# Tuning a minibinder against an IrrE N-terminal-like domain

The target is an IrrE N-terminal-like domain-containing protein from Nocardioides, and the sequence used here may be just one domain of it.

Target sequence: MVSRWNPWRAVARRPDVTVVFDDPGEGNVGILDLRTRTITLCPTLLQDERRSTLTHELVHLERGSPCAPGDWEEREVARIAAGRIIPLPALVEAVKWSDHLEEQALELWVDEDTVRVRLRHLTDRERAELSQARAARDGLETSDGPTLAP

The site spans helices, a strand and loops. It combines aromatic side chains such as Trp8 and Phe21, a loop bearing Pro43 and Thr44, and charged residues including Arg9, Asp22 and Arg50. The binder is a 94-residue miniprotein that faces it with helices 4 and 5.

Starting binder: MLKELLLKIIKKEFEDPEVRKKVMKILEEAIKLLEEGNYKKLKELLKKNPKYRDKVEKVIREALKQNISPKDKKILSRLIVGIDYEEAYELEDE

Computed backbone of the complex, before any changes:
Amino acid sequence: MVSRWNPWRAVARRPDVTVVFDDPGEGNVGILDLRTRTITLCPTLLQDERRSTLTHELVHLERGSPCAPGDWEEREVARIAAGRIIPLPALVEAVKWSDHLEEQALELWVDEDTVRVRLRHLTDRERAELSQARAARDGLETSDGPTLAP
Amino acid sequence: MLKELLLKIIKKEFEDPEVRKKVMKILEEAIKLLEEGNYKKLKELLKKNPKYRDKVEKVIREALKQNISPKDKKILSRLIVGIDYEEAYELEDE
Repeated sequence: MVSRWNPWRAVARRPDVTVVFDDPGEGNVGILDLRTRTITLCPTLLQDERRSTLTHELVHLERGSPCAPGDWEEREVARIAAGRIIPLPALVEAVKWSDHLEEQALELWVDEDTVRVRLRHLTDRERAELSQARAARDGLETSDGPTLAP
Repeated sequence: MLKELLLKIIKKEFEDPEVRKKVMKILEEAIKLLEEGNYKKLKELLKKNPKYRDKVEKVIREALKQNISPKDKKILSRLIVGIDYEEAYELEDE
């Protein structure tokens, strides 16, 4: 039994943090005000997007980095957030289910960009484990017939 | 007023009069239960109406896009949080 990390549970454990649904402005879907420790989520977000965006802002809070830093900080925050909300075992199961990003995102209950970021930042060990999972899946699909080669 | 805004949104989003009536009834009861602190009945209300959960959420999201009072924004925001994570009501500050 594996309890997956949940951004809403993380926020609930921080009584000093406030979440409000409002327009974050400037085309953003979420923003953090470090001074007030207030996370603003855009009302347009669906549940998987709310989970993904909240995680992103929580990583900003953890790092003490303001929203809308340079591109490199946003990339680092996105990398950390994706790794946090998508642990390797969950990613392995999603990849065994489908190679299509949309279906993986549905299975993982996050937005597609979060899955994309997670896959972009695999360690060598993680990449090997995903490769092995895909091979095992493909072996089962082709156990009665020829294996398709790359 | 929040009730009038919700009704306006419901009429815009749904054509079926039975859907309109049901969504409005669920929202009115949900807001009442939230304000009373009756989180047990609020959770039961949402469980009892699973086919309307997405419709109710959409109306709430559309209302939150509007320029509404801070009080109404807080109420609707708490409803969204509860939809995403029902245990949040048990952990709120007293």

All structures here are computer models, and every binding effect is predicted from them rather than measured. Each variant is made from, and compared with, the best design so far, called the incumbent. Mutations always refer to the binder.

## E57K

With E57K, the binder is predicted to bind much more weakly than the starting design. Glu57, in helix 4, forms a salt bridge with the target's Arg50, whereas the lysine variant cannot be placed reliably on the target. Reversing the charge probably turns attraction into repulsion. The starting design remains the incumbent.

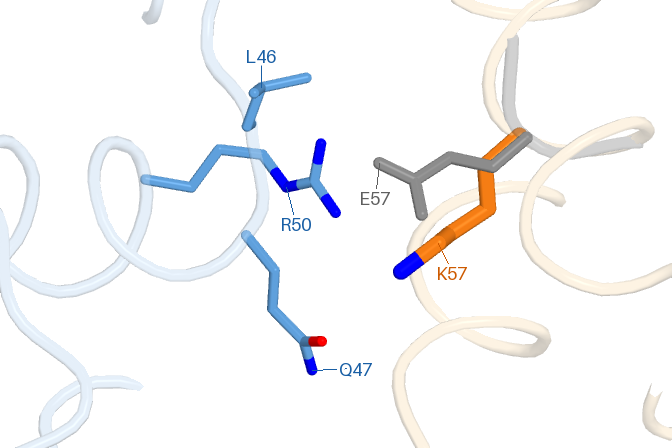
E57K near the target's Leu46, Gln47 and Arg50, overlaid on the earlier pose, with the old side chain gray, the new one orange and target residues blue. Throughout, dashed lines are the polar contacts of just the one model drawn; only those that persist from model to model count as bonds in the text.

## L64Y and S77V

This pair is predicted to bind far more weakly and is dropped. Leu64, in helix 4, rests against the target's Phe21 and Pro43, while Ser77, in helix 5, hydrogen-bonds to the backbone of that phenylalanine. No dependable binding mode emerges for the variant. Tyrosine may be too bulky, and valine has no hydroxyl for the hydrogen bond, so either could be responsible.

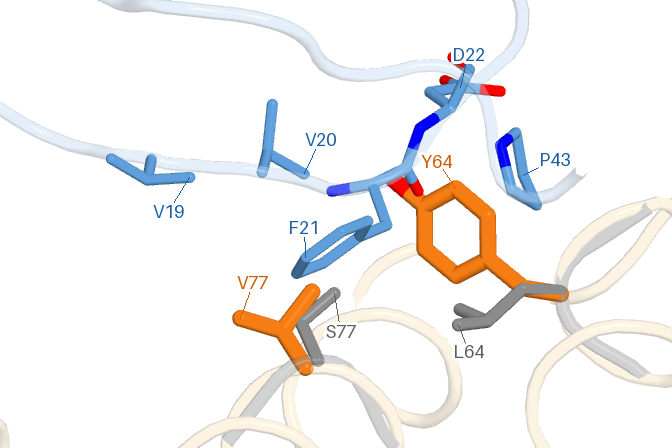
L64Y and S77V overlaid on the earlier pose, by the target's Val20, Phe21 and Pro43.

## E57Y and D93F

Much weaker binding is predicted for E57Y with D93F, and neither is kept. The variant's placement is uncertain. Tyrosine cannot reproduce Glu57's salt bridge with the target's Arg50, while Asp93, in helix 5, has no stable contact to lose. Position 57 is therefore the likelier cause, although this pair cannot prove it.

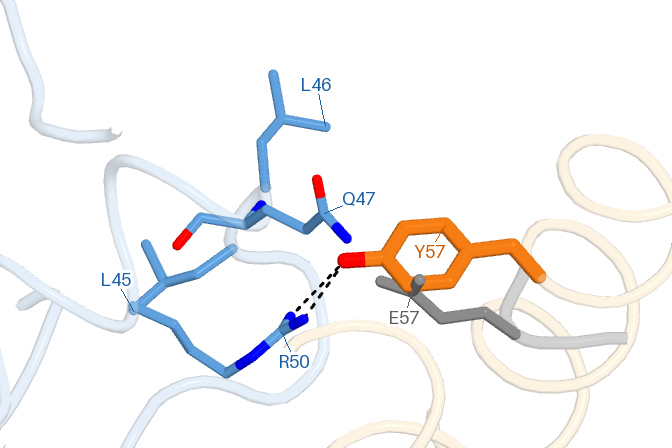
E57Y beside the target's Leu46, Gln47 and Arg50.

## V81L and Y85L

The double leucine variant is predicted to bind far more weakly, leaving the incumbent in place. In helix 5, Val81 and Tyr85 both lean on the target's Trp8, and Tyr85 also meets the target's Arg9. With the leucines, the model finds no convincing arrangement. Both are hydrophobic, but one enlarges a compact side chain and the other removes a flat ring, which suggests that shape matters here.

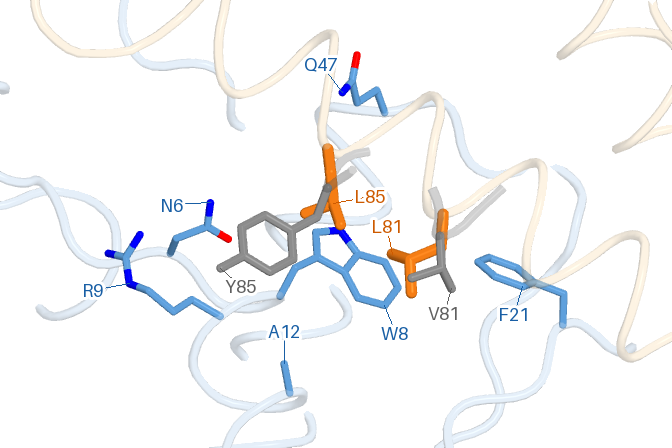
V81L and Y85L overlaid on the earlier pose, near the target's Trp8, Arg9 and Phe21.

## A88S and E94Q

Together, A88S and E94Q are predicted to bind more tightly, giving a new incumbent. Neither position 88, in helix 5, nor position 94, in the terminal loop, touches the target consistently before or after. The mutations add a hydroxyl and remove a negative charge, but the contacts do not explain the gain.

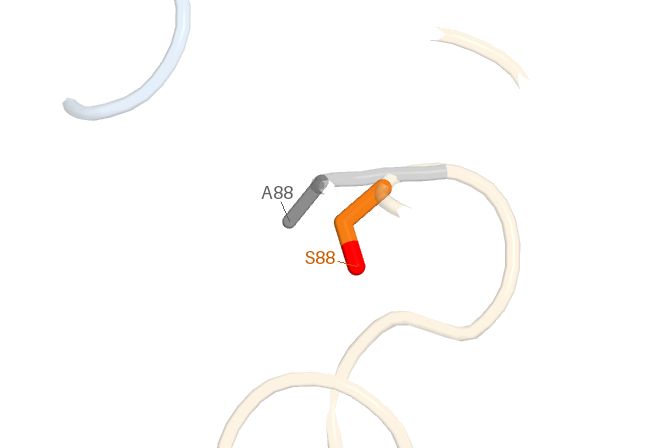
A88S, with no target residue close enough to be drawn.

## E57W and K65I

This variant is predicted to bind more weakly and is set aside. Trp57 lies against the target's Arg50 but cannot form a salt bridge. Ile65, in helix 4, touches the target's Thr44, as the lysine does. Elsewhere, the binder's Val81, Glu87 and Tyr89 gain contacts, while its Asp84 loses a hydrogen bond to the target's Trp8. The result fits a preference for negative charge at 57, though the mutations are not separated.

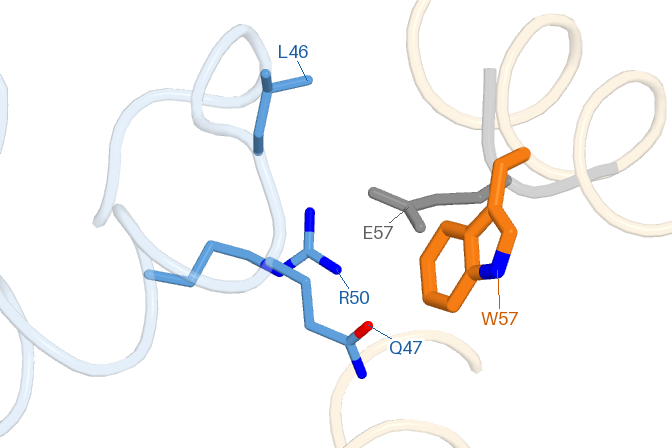
E57W next to the target's Leu46, Gln47 and Arg50.

## L64M

L64M alone is predicted to make the binder bind much more weakly, so leucine stays. The methionine variant has no well-defined position on the target. Branched leucine presumably fits against the target's Phe21 and Pro43 in a way that a slender, flexible chain of similar hydrophobicity cannot.

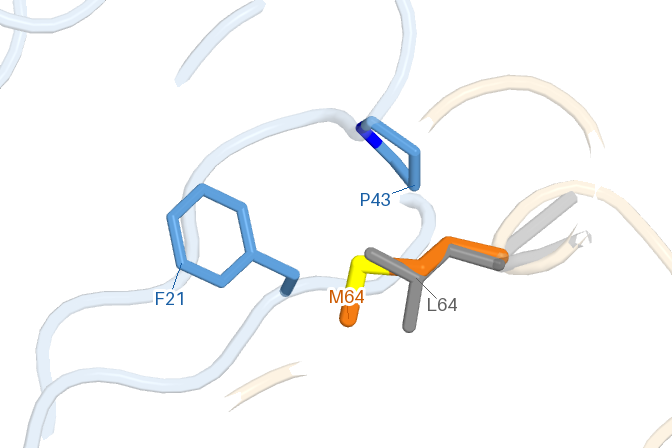
L64M overlaid on the earlier pose, beside the target's Phe21 and Pro43.

## Y85W

The Y85W variant is predicted to bind far more weakly and is discarded. In the incumbent, Tyr85 nestles against the target's Asn6, Trp8 and Arg9, but with tryptophan the complex cannot be modelled reliably. An aromatic ring is apparently not enough, and the larger indole may not fit.

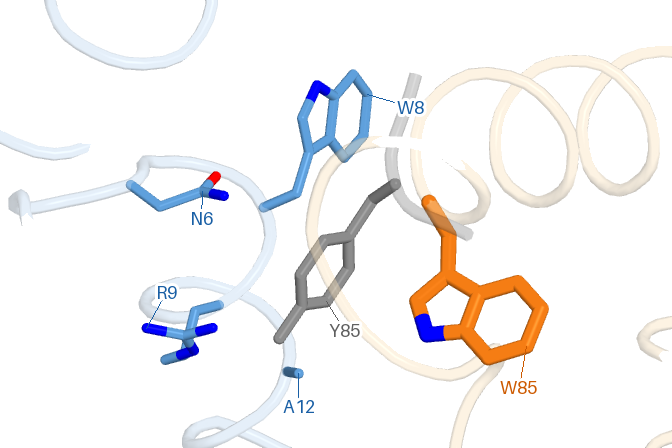
Y85W among the target's Asn6, Trp8, Arg9 and Ala12.

## I80M

With I80M, the binder is predicted to bind more tightly, and it becomes the incumbent. Both side chains reach from helix 5 to the target's Phe21 and Arg50. The binder's Lys65 gains contact with the target's Pro43, while its Asp84 loses the hydrogen bond to the target's Trp8. Flexible methionine may settle better against the ring and the arginine's hydrocarbon stem. The same residue fares poorly at 64, so its value depends on the local space.

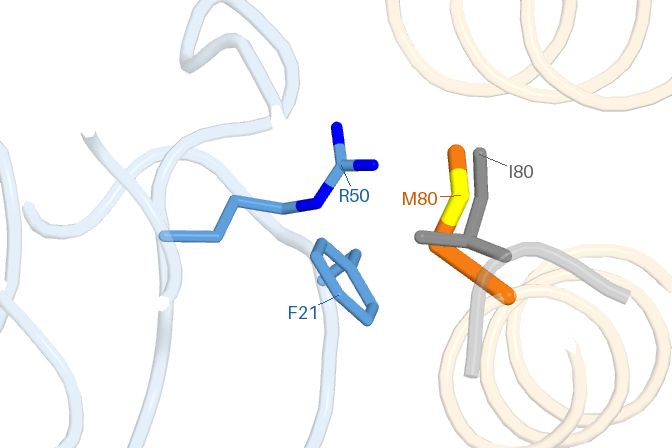
I80M with the target's Phe21 and Arg50.

## S77Y and D84V

Far weaker binding is predicted for this pair, which is rejected. Ser77 touches the target's Val20 and hydrogen-bonds to the backbone of its Phe21. Asp84, further along helix 5, meets the target's Trp8, hydrogen-bonds to its Gln47 and forms a salt bridge with its Arg50. The variant yields no trustworthy complex. Crowding by tyrosine or the loss of the carboxylate could each account for that.

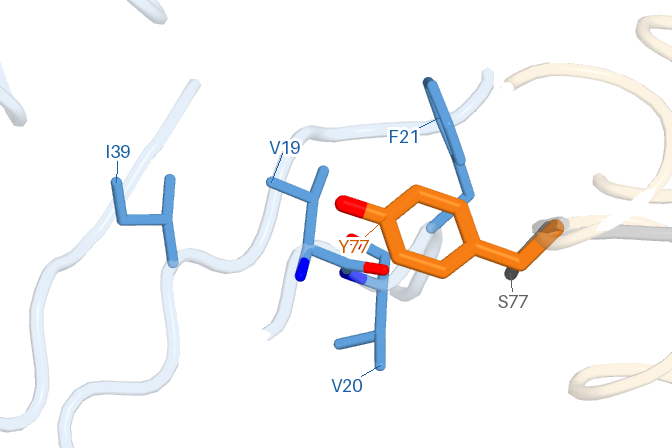
S77Y overlaid on the earlier pose, near the target's Val19, Val20 and Phe21.

## K65Q and L91M

K65Q with L91M is predicted to bind more tightly, and both are carried forward. Gln65 keeps the lysine's contacts with the target's Pro43 and Thr44. Met91, in helix 5, lies against the target's Trp109, as the leucine does in the preceding incumbent. Shedding positive charge near an arginine-rich site might help, as might a more adaptable side chain at 91, but the unchanged partners do not reveal the cause.

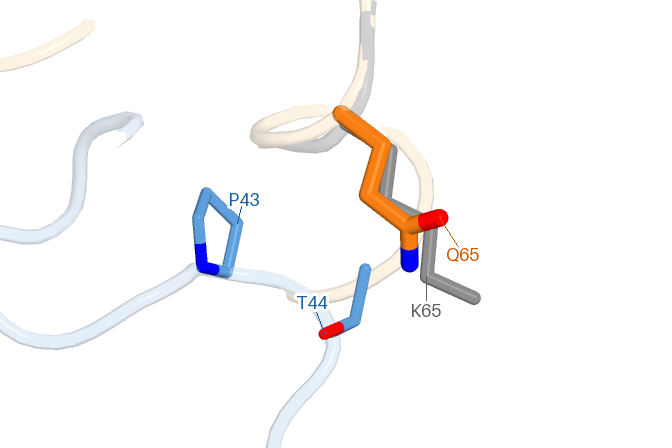
K65Q alongside the target's Pro43 and Thr44.

## R61K and D84S

This combination is predicted to bind much more weakly, so the incumbent stands. In helix 4, Arg61 touches the target's Leu46. Lys61 instead meets the target's Thr44 and hydrogen-bonds to its Leu45 backbone, and both residues hold a positive charge near the target's Arg50. Ser84 trades the aspartate's salt bridge with that arginine for a hydrogen bond, and the binder's Glu87 forms a salt bridge there instead. These substitutes seem not to compensate, though either mutation may contribute to the loss.

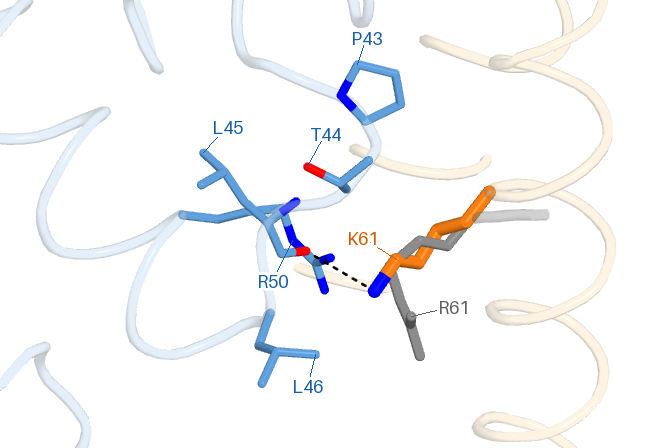
R61K near the target's Thr44, Leu45, Leu46 and Arg50.

## M91R

M91R is predicted to bind more tightly and takes over as the incumbent. Like methionine, Arg91 rests against the target's Trp109. A cation–π attraction to the indole ring is a plausible reason for the gain, and the target's nearby Glu107 may also favor a positive charge.

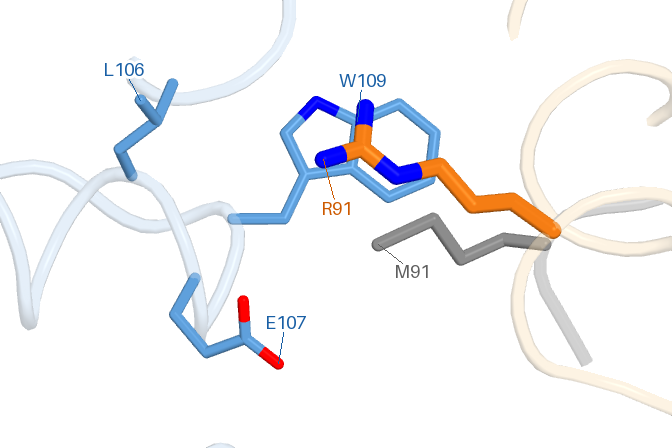
M91R beside the target's Leu106, Glu107 and Trp109.

## L64A and V81A

The two alanines are predicted to bind far more weakly and are not retained. Ala64 loses the target's Phe21 and only grazes its Pro43. Ala81 still meets the target's Trp8 but no longer reaches its Val19. Shortening these side chains probably leaves gaps in the hydrophobic center of the interface.

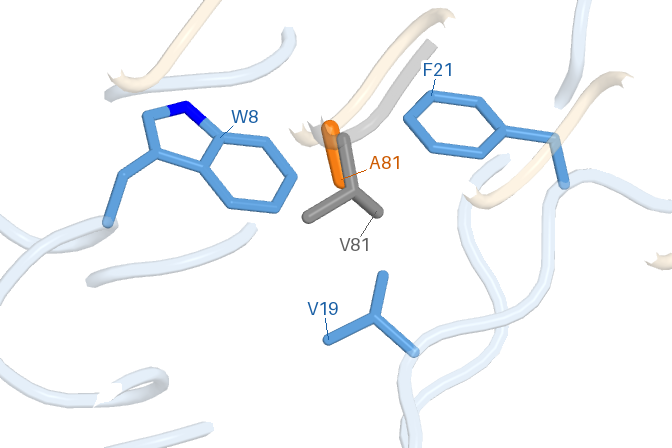
V81A with the target's Trp8, Val19 and Phe21.

## Q65N and E87L

Q65N with E87L is predicted to bind more weakly, and the incumbent is unchanged. The shorter Asn65 hydrogen-bonds to the target's Pro43 backbone but loses its Thr44. Leu87, in helix 5, keeps the glutamate's contact with the target's Trp109 and adds its Gln47, which loses a hydrogen bond to the binder's Asp84. The binder's Arg91 gains a hydrogen bond to the target's Leu106 backbone. The losses appear to outweigh the additions, perhaps because leucine intrudes on the polar contacts around position 84.

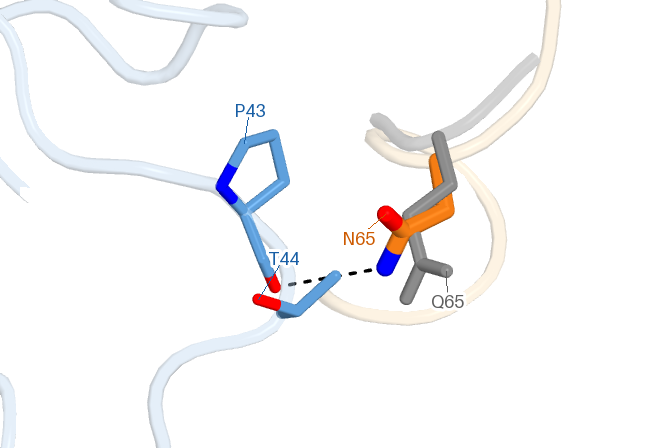
Q65N next to the target's Pro43 and Thr44.

## E87A and Y89I

Tighter binding is predicted for E87A with Y89I, and the pair joins the incumbent. Ala87 still touches the target's Trp109, so that contact needs no long side chain. Also in helix 5, Tyr89 only brushes the target's Asn6, whereas Ile89 sits against its Arg9. The gain could come from this new contact, from trimming position 87, or from both.

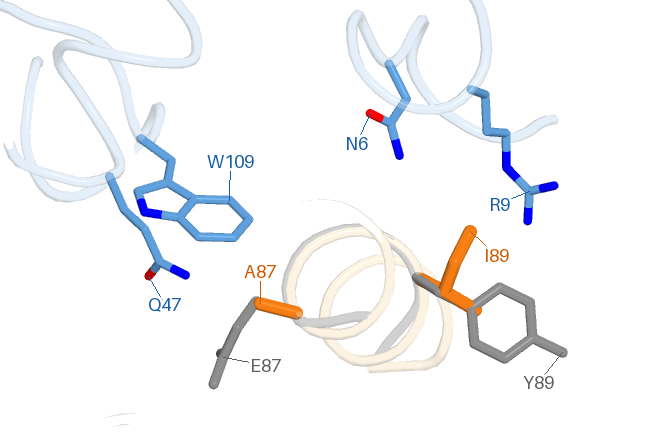
E87A and Y89I with the target's Asn6, Arg9, Gln47 and Trp109.

## L64E and D84I

This variant is predicted to bind much more weakly and is dropped. Its position on the target is unresolved. Glu64 brings a charge to the spot facing the target's nonpolar Phe21 and Pro43. Ile84 can supply neither the hydrogen bond to the target's Gln47 nor the salt bridge to its Arg50. Each mutation plausibly mismatches its surroundings.

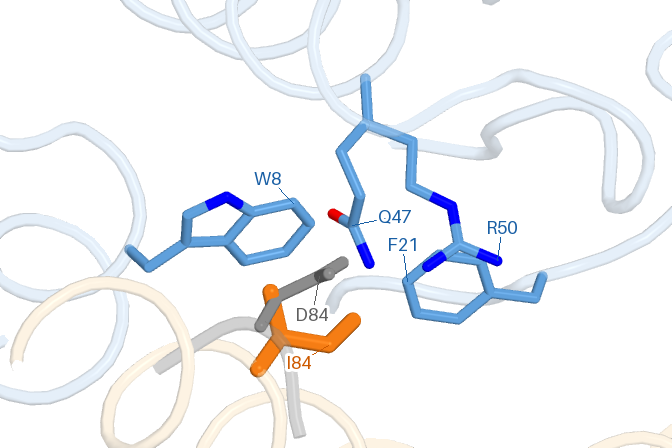
D84I overlaid on the earlier pose, near the target's Trp8, Gln47 and Arg50.

## K12R and D93N

With K12R and D93N, the binder is predicted to bind about as tightly as the incumbent, which is retained. Position 12, in helix 1, and position 93, in helix 5, make no lasting target contact in either design, consistent with the neutral result.

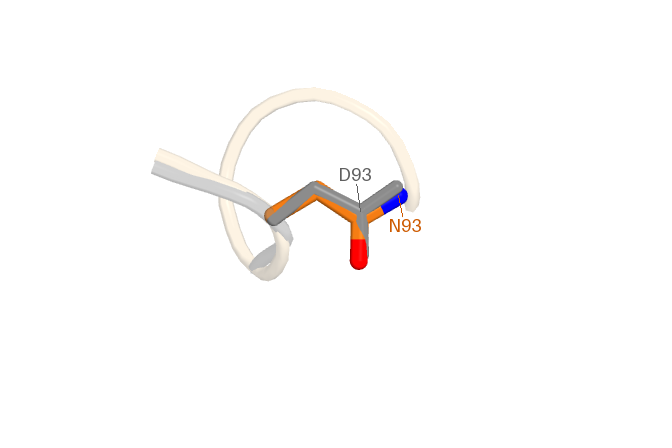
D93N, with no target residue near enough to be shown.

## The best design

The best design carries K65Q, I80M, E87A, A88S, Y89I, L91R and E94Q. It is predicted to bind much more tightly than the starting design, and its interface is modelled with confidence.

Final binder: MLKELLLKIIKKEFEDPEVRKKVMKILEEAIKLLEEGNYKKLKELLKKNPKYRDKVEKVIREALQQNISPKDKKILSRLMVGIDYEASIEREDQ

In this model, the binder's Ser88 hydrogen-bonds to the target's Arg51, a contact not seen when the serine is introduced. The binder's Arg91 also hydrogen-bonds to the target's Glu107 backbone, and its Glu92 forms a salt bridge with the target's Arg9.

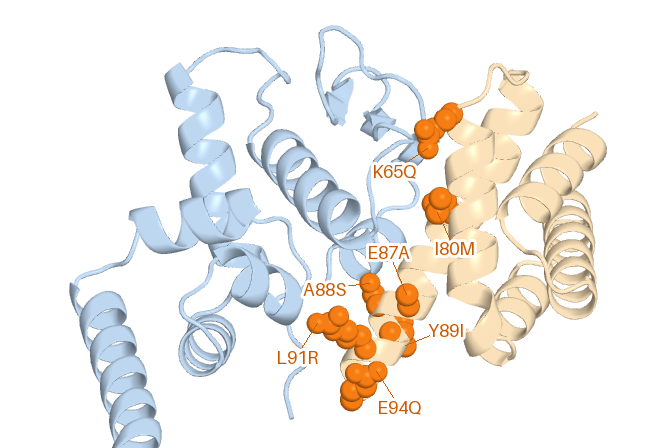
The whole final complex, with the target pale blue, the binder pale orange and side chains that differ from the start as orange spheres.

## What the target wants from a binder

The predictions favor a closely fitted hydrophobic center. Binder positions 64 and 80 suit leucine and methionine, respectively, against the target's Phe21, while Val81 and Tyr85 cover the target's Trp8. Even the conservative L64M and Y85W carry large predicted penalties.

Around this center, the predictions favor acidic residues at 57 and 84 facing the target's Arg50, and a small hydrogen-bonding serine at 77 against the target's strand. The evidence for 77 and 84 comes only from paired mutations. The binder's Lys73 keeps its salt bridge with the target's Asp22 but is untested.

At the edges, arginine at 91 is favored against the target's Trp109. Glutamine at 65, alanine at 87, serine at 88 and isoleucine at 89 belong to favorable pairs, without individual credit. The changes to avoid, on these predictions, are removing or reversing the negative charges at 57 and 84, adding bulk at 77, and resizing or charging the side chains at 64, 81 and 85.